User: An arginine stands beside a patch of hydrophobic side chains and a glycine-rich loop on my target, a bacterial DUF2620 domain-containing protein. How does my minibinder sit against this site?

Target: MRIVIGGQIDKDGIASIVKAQLKDRAEVTIEGDLNAVMAMKAGKYDYYIGACNTGGGGALAMALAILGRSKCATISMPGQIKSDAEIEQEVQAGKVAFGFTAQHKEAVLPILLNAFVTKEEERV

Starting binder: SREELIQLLKNFIKAAVEVTKEFREELERQKMGEEGEKYLEMFIEEWAESGKELIKYIIKELSQ

Structure prediction before any mutation:
Amino acid sequence: MRIVIGGQIDKDGIASIVKAQLKDRAEVTIEGDLNAVMAMKAGKYDYYIGACNTGGGGALAMALAILGRSKCATISMPGQIKSDAEIEQEVQAGKVAFGFTAQHKEAVLPILLNAFVTKEEERV
Amino acid sequence: SREELIQLLKNFIKAAVEVTKEFREELERQKMGEEGEKYLEMFIEEWAESGKELIKYIIKELSQ
Repeated sequence: MRIVIGGQIDKDGIASIVKAQLKDRAEVTIEGDLNAVMAMKAGKYDYYIGACNTGGGGALAMALAILGRSKCATISMPGQIKSDAEIEQEVQAGKVAFGFTAQHKEAVLPILLNAFVTKEEERV
Repeated sequence: SREELIQLLKNFIKAAVEVTKEFREELERQKMGEEGEKYLEMFIEEWAESGKELIKYIIKELSQ
């Protein structure tokens, strides 16, 4: 699967976790938000992951504008992290762009990435 | 095209208004008080930074 890392904060840290967990299952690319989401709309990427300080702001602004709210999910914000089940539900509902508070990356990425793997295996 | 760029800007503004309202409501629901005001300021600044990048892109496209 093809994953693009955008957002405003800690792109390298997020990319490192994605590469470590998914290894050869994913091709990981870091891009600026606008370029990332434009390429995603053009079919070059399967998933977008981005972080900012608030989780729902700068991480997803371009994705919301270009892909629409129906394809985007905020999975954490200050004081709130979605449950594992809620994160899995967003992926199963067809969401493809995910934003979160950067300091939650270690709490949310393992579950999000497992949900991606599960969704991709169902397509095979 | 100019119409596609205009629609992109409209979509960005619409998303910003809607998501800001939801973010503010969530902060109030969690009763974050002054800490919530700080997060709201950060949220607005993050959207403004994205808006600057969008406007830069639109100006570039219109100049070609």

Model: All structures and binding outcomes here are computational estimates, and none has been measured. The binder uses two helices. On the first, L8, N11, F12 and A15 lie against the target's helix around A61 to I66, E18 and E22 form salt bridges with that arginine, R69, and F23 touches target T54 and M77. On the second, F43, E46 and W47 cover the target's loop around T54 and G57.

User: What happens with L8F, F12I, E46S and Y57T in the binder?

Model: This mutant is strongly disfavored against the starting design. It cannot be placed reliably on the target, so only the old contacts are informative. Binder E46 hydrogen-bonds to target T54 and the N53 backbone, which a short serine might not reach. But binder L8, F12 and Y57 all touch hydrophobic target residues, so no single replacement can be blamed.

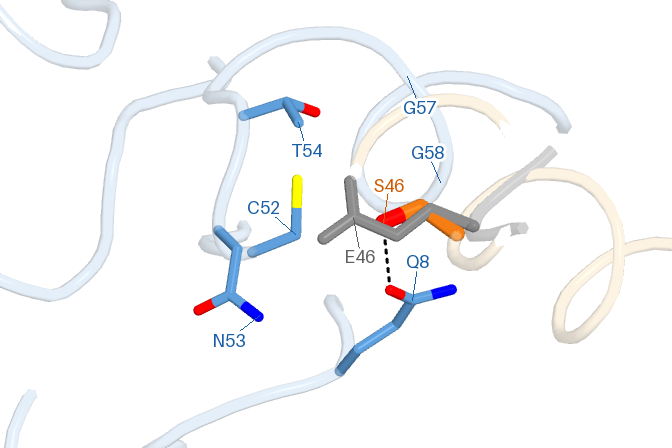
Binder E46S near target Q8, N53 and T54, with the old side chain gray, the new one orange and target residues blue. Only one of the repeated predictions is pictured each time, with dashes for its possible hydrogen bonds; a bond that most other predictions lack is treated as absent in the text.

User: What about V19E with Q30L?

Model: The pair is expected to help, and it becomes the best design so far. Binder V19 only grazes the target, whereas E19 rests on L64 and forms a salt bridge with R69. Binder L30 turns a glancing contact into packing against target M77 and Q80, and binder L27 now meets M77 too. Charge pairing and hydrophobic burial could both contribute.

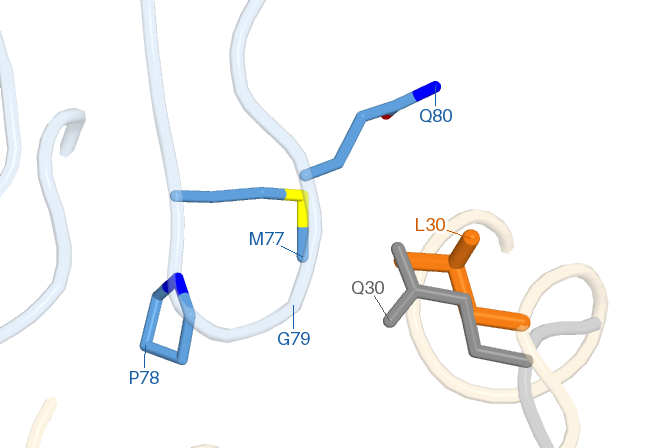
Binder Q30L beside target M77, P78, G79 and Q80.

User: From there, E19W and M32Y?

Model: The modelled interface deteriorates, so neither is kept. Binder W19 touches target L64 and R69 and hydrogen-bonds to the G56 backbone, but the salt bridge is gone. Binder Y32 gains packing on target M77 and P78 and a backbone hydrogen bond, while binder L30 loses M77. The new contacts apparently fail to repay those they displace.

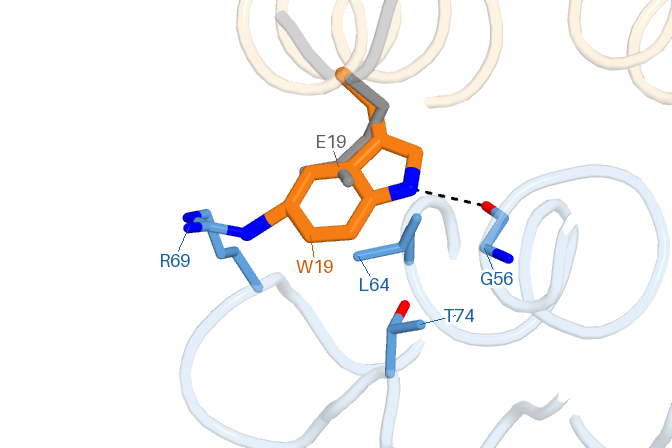
Binder E19W among target G56, L64, R69 and T74.

User: How do E19V, K21E, R24K and L30M fare?

Model: Together they are expected to hurt. Binder V19 keeps target L64 but cannot pair with R69. Binder M30 touches the same residues as the leucine, and positions 21 and 24 have no consistent target contact before or after. The lost salt bridge is the most visible cause, though it is not isolated.

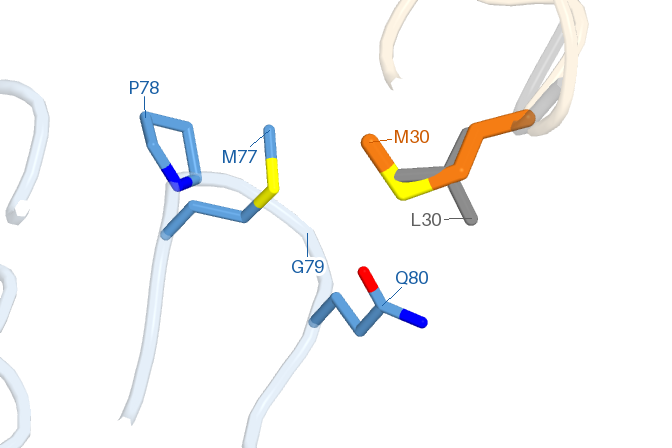
Binder L30M next to the target loop from M77 to Q80.

User: And F43L with S50L?

Model: The calculation disfavors this mutant. Binder F43 lies across target T54, G56 and G57, while leucine reaches only T54. Glycines leave their backbone exposed, which may suit a flat ring better than a branched chain. Binder L50 gains packing on target G58, A61 and M62, but binder E46 loses Q8, so either replacement could be responsible.

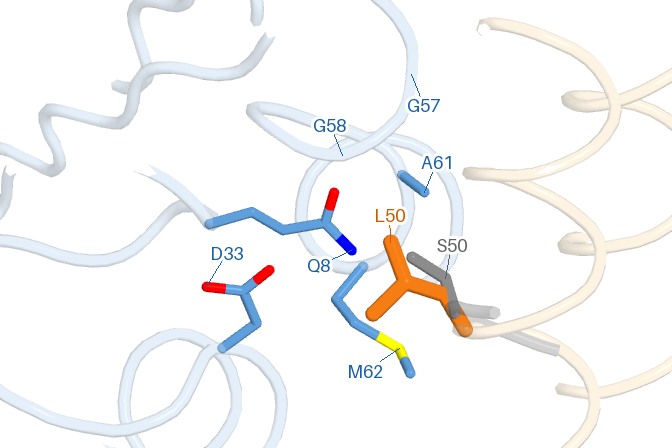
Binder S50L facing target Q8, G58, A61 and M62.

User: What do E22K and W47L do?

Model: The modelled interface deteriorates sharply. Binder K22 puts a positive charge near target R69 in place of a salt bridge. Binder W47 spans target G57, A61 and L64, whereas leucine retains only G57. Both changes look costly, and this mutant cannot separate them.

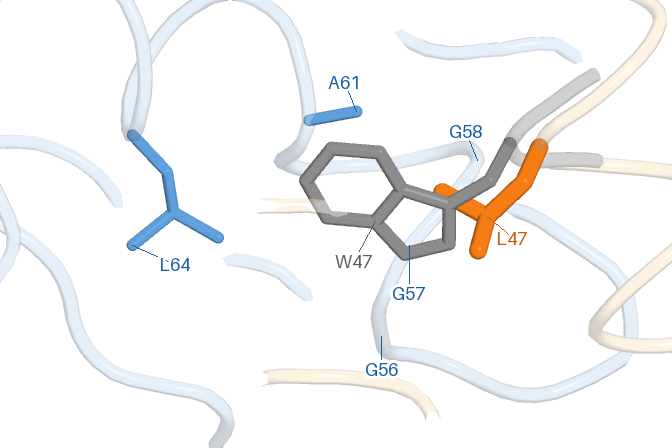
Binder W47L with target G57, A61 and L64.

User: What about E26R alone?

Model: The predicted result is about level with the best design so far, which stays as it is. Glutamate and arginine both lie against target M77. That contact probably uses the carbon stem of the side chain, with little regard for the charge at its tip.

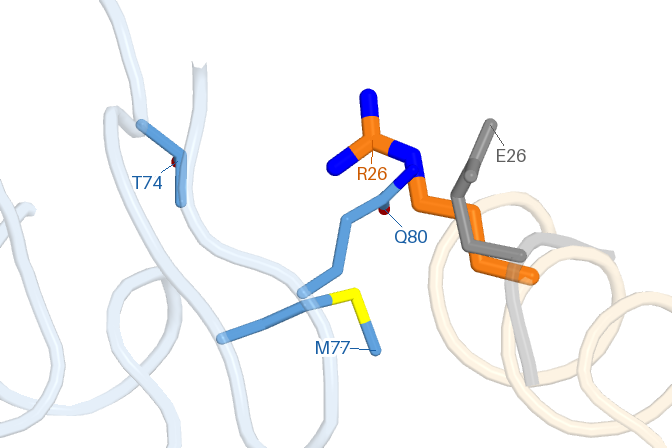
Binder E26R near target T74, M77 and Q80.

User: And W47L alone?

Model: It is expected to hurt badly. Again the leucine holds target G57 but loses A61 and L64, and binder E46 slips off G57 while gaining a hydrogen bond to N53. The broad tryptophan ring seems necessary to bridge the target's loop and helix. This replacement alone could account for the earlier large drop, leaving the effect of E22K unknown.

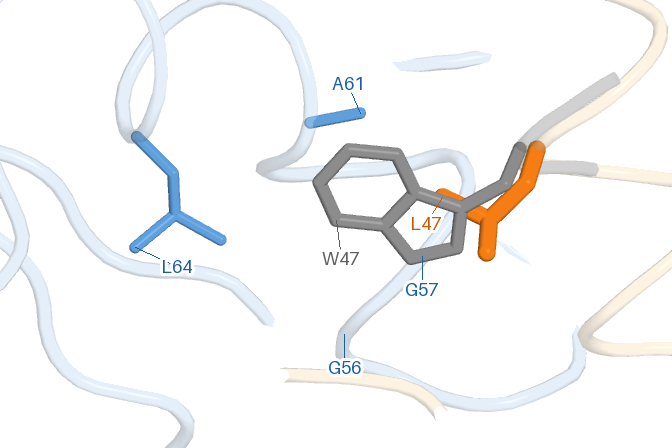
Binder W47L beside target G56, G57, A61 and L64.

User: How does E19K with E26Q come out?

Model: It is disfavored by the calculation. Binder K19 still rests on target L64, but cannot form the salt bridge with R69. Binder Q26 keeps target M77 and adds a hydrogen bond to Q80, and binder L8 picks up A65. Those gains seem too small to offset reversing the charge at 19.

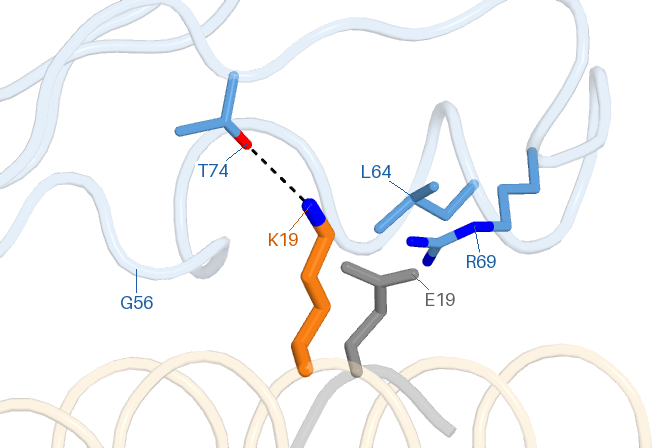
Binder E19K with target L64 and R69.

User: What about A15E, E22N, L54F and Y57R?

Model: The calculation finds little difference, and they are not carried forward. Binder N22 gives up the salt bridge to target R69, while E15 makes a new one. Binder F54 adds target L34 to its M62 contact, and R57 keeps L34 but trades M38 for a hydrogen bond to N35. Gains and losses may cancel, or each may matter little.

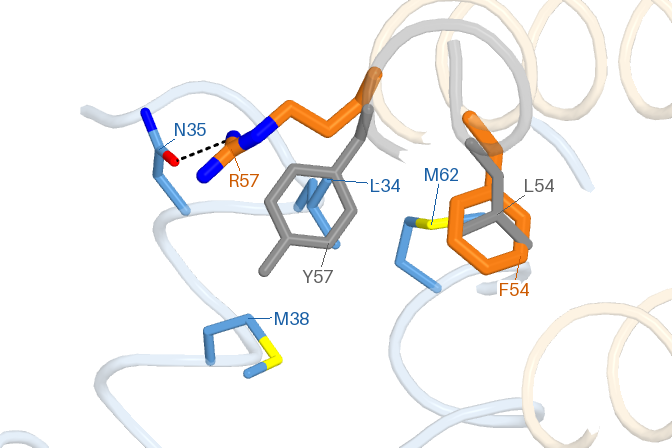
Binder Y57R and L54F near target L34, N35, M38 and M62.

User: And L30M with F43D?

Model: This pair is expected to hurt. Binder D43 hydrogen-bonds to target T54 and the G57 backbone, but the ring's packing over the glycines disappears. Partly burying a charge may cost more than those bonds return. Binder M30 also shifts from target Q80 to G79, and binder F12 loses A61, so the cause is uncertain.

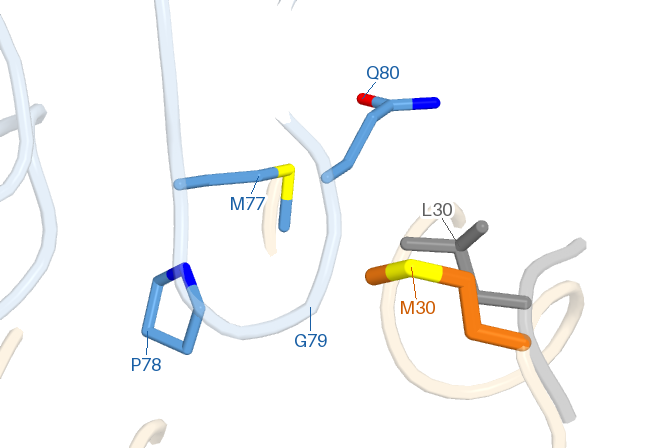
Binder L30M alongside target M77, G79 and Q80.

User: What comes of L8M, E19K, E22W and L27Y?

Model: The calculation strongly disfavors them. Binder positions 19 and 22 both lose their salt bridges to target R69, with K19 hydrogen-bonding to T74 and W22 lying on M77. Binder M8 adds target M38, and Y27 bonds to the P78 backbone, while binder L30 loses M77. Leaving R69 and crowding M77 are both plausible explanations.

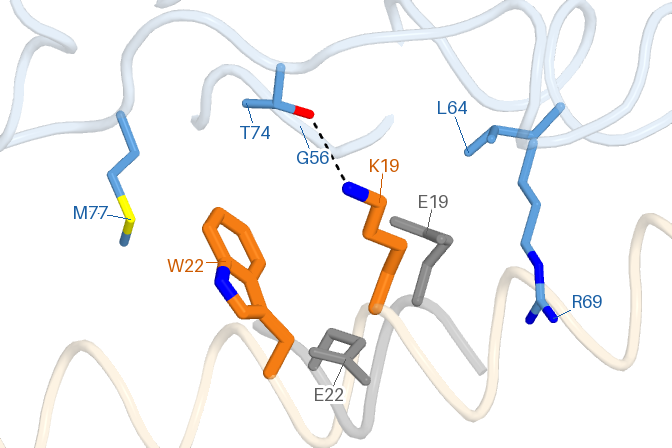
Binder E19K and E22W among target L64, R69, T74 and M77.

User: How about F43H and L54M?

Model: The modelled interface holds roughly steady, and the best design so far is unchanged. Binder M54 touches target M62 as leucine does. Binder H43 keeps target T54 but loses the glycines, and binder E19 loses its salt bridge while gaining G56. The contacts don't explain this tolerance, which cautions against calling either lost interaction indispensable.

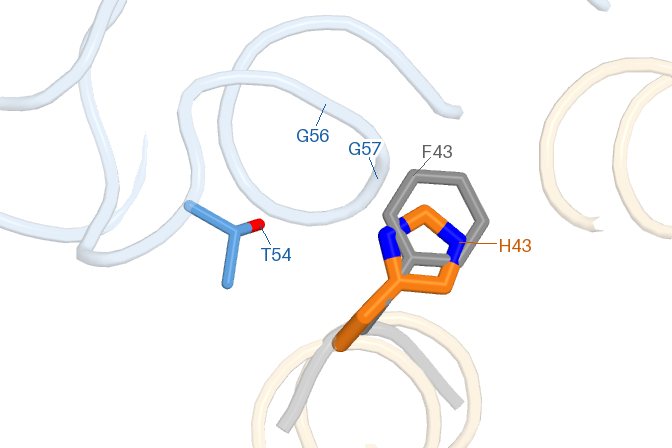
Binder F43H beside target T54, G56 and G57.

User: What does E22R do?

Model: It is favored by the calculation and becomes the best design so far. A salt bridge to target R69 gives way to an arginine packed against R69, despite their like charges. Arginines can stack their flat ends, and nearby binder E19 may ease the repulsion, although that is an inference. Lysine at this position brought the like charge without the packing.

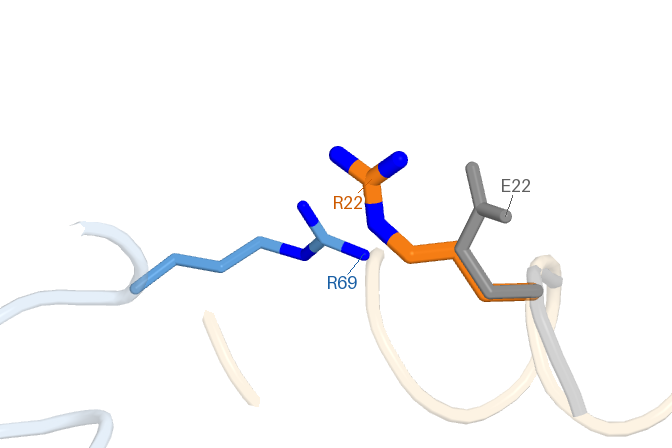
Binder E22R next to target R69.

User: On that design, A15V, E26D, E49R and K60R?

Model: The modelled interface improves, and all four are carried forward. Binder V15 packs against target L64 and A65, which alanine only brushes, and binder N11 gains a hydrogen bond to the A65 backbone. Binder R49 packs and hydrogen-bonds with target Q8, which glutamate scarcely reaches. Binder D26 keeps M77, and position 60 still has no stable contact. V15 and R49 are the likeliest contributors, but neither is tested alone.

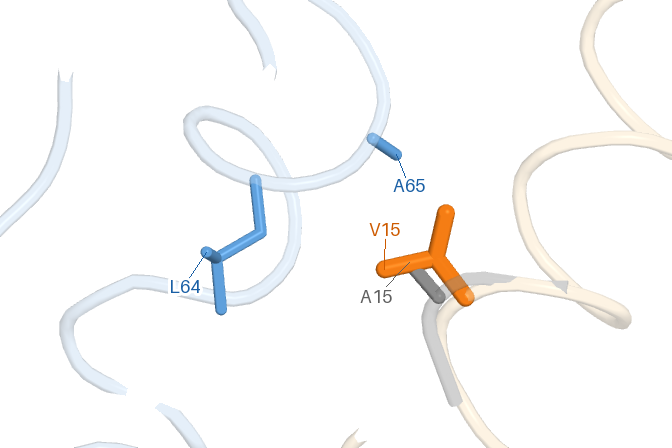
Binder A15V facing target L64 and A65.

User: And F23L?

Model: That replacement is expected to hurt, so phenylalanine stays. Binder F23 touches target T54 and M77, whereas leucine makes no lasting contact. Binder D26, L27 and L30 all lose M77 too, although Y39 and M42 gain contacts at target T54 and N53. The ring appears to organize the packing around the target's methionine.

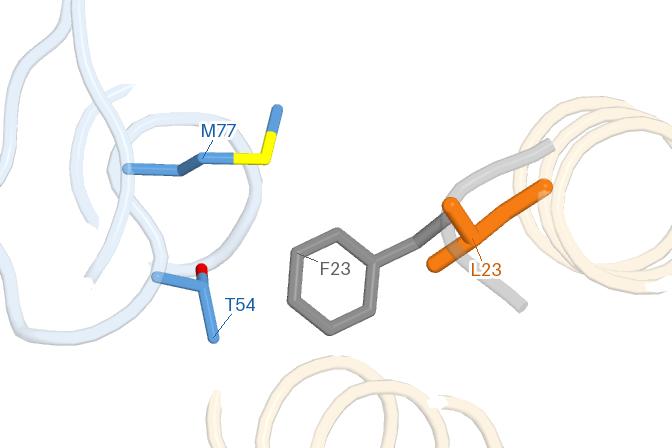
Binder F23L with target T54 and M77.

User: Which design is best overall?

Model: It carries A15V, V19E, E22R, E26D, Q30L, E49R and K60R. The calculation favors it by a wide margin over the start, and its interface is predicted with confidence.

Final binder: SREELIQLLKNFIKVAVEETKRFREDLERLKMGEEGEKYLEMFIEEWARSGKELIKYIIRELSQ

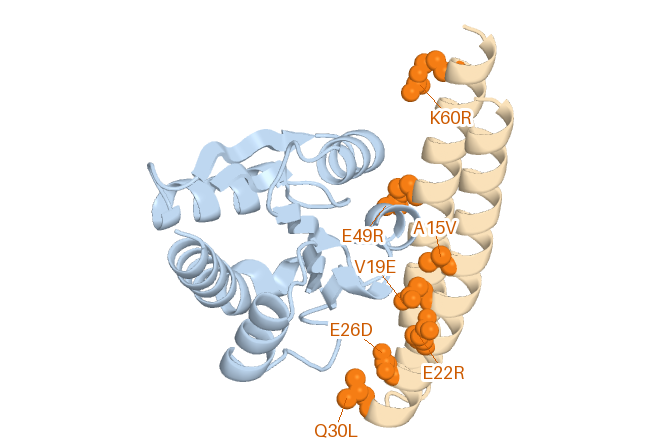
The whole final complex, with the target pale blue, the binder pale orange and side chains that differ from the start as orange spheres.

User: What does this target want from a binder?

Model: The clearest predicted preferences are for large aromatics: binder W47 across target G57, A61 and L64, and binder F23 between T54 and M77. Leucine is disfavored at both, especially 47. Around target R69, the predictions favor glutamate at binder 19 and an arginine able to pack at 22, so charge alone is an incomplete guide.

With less certainty, because the replacements came in groups, they favor binder V15 against target L64 and A65, L30 against M77, R49 reaching Q8, and E46 kept for its hydrogen bonds to the loop. Binder 43 seems to suit a ring, either phenylalanine or histidine, while 26 accepts either charge. The predictions argue against valine, lysine or tryptophan at 19, against leucine or aspartate at 43, and against changes that pull the binder's hydrophobic side chains away from target M77.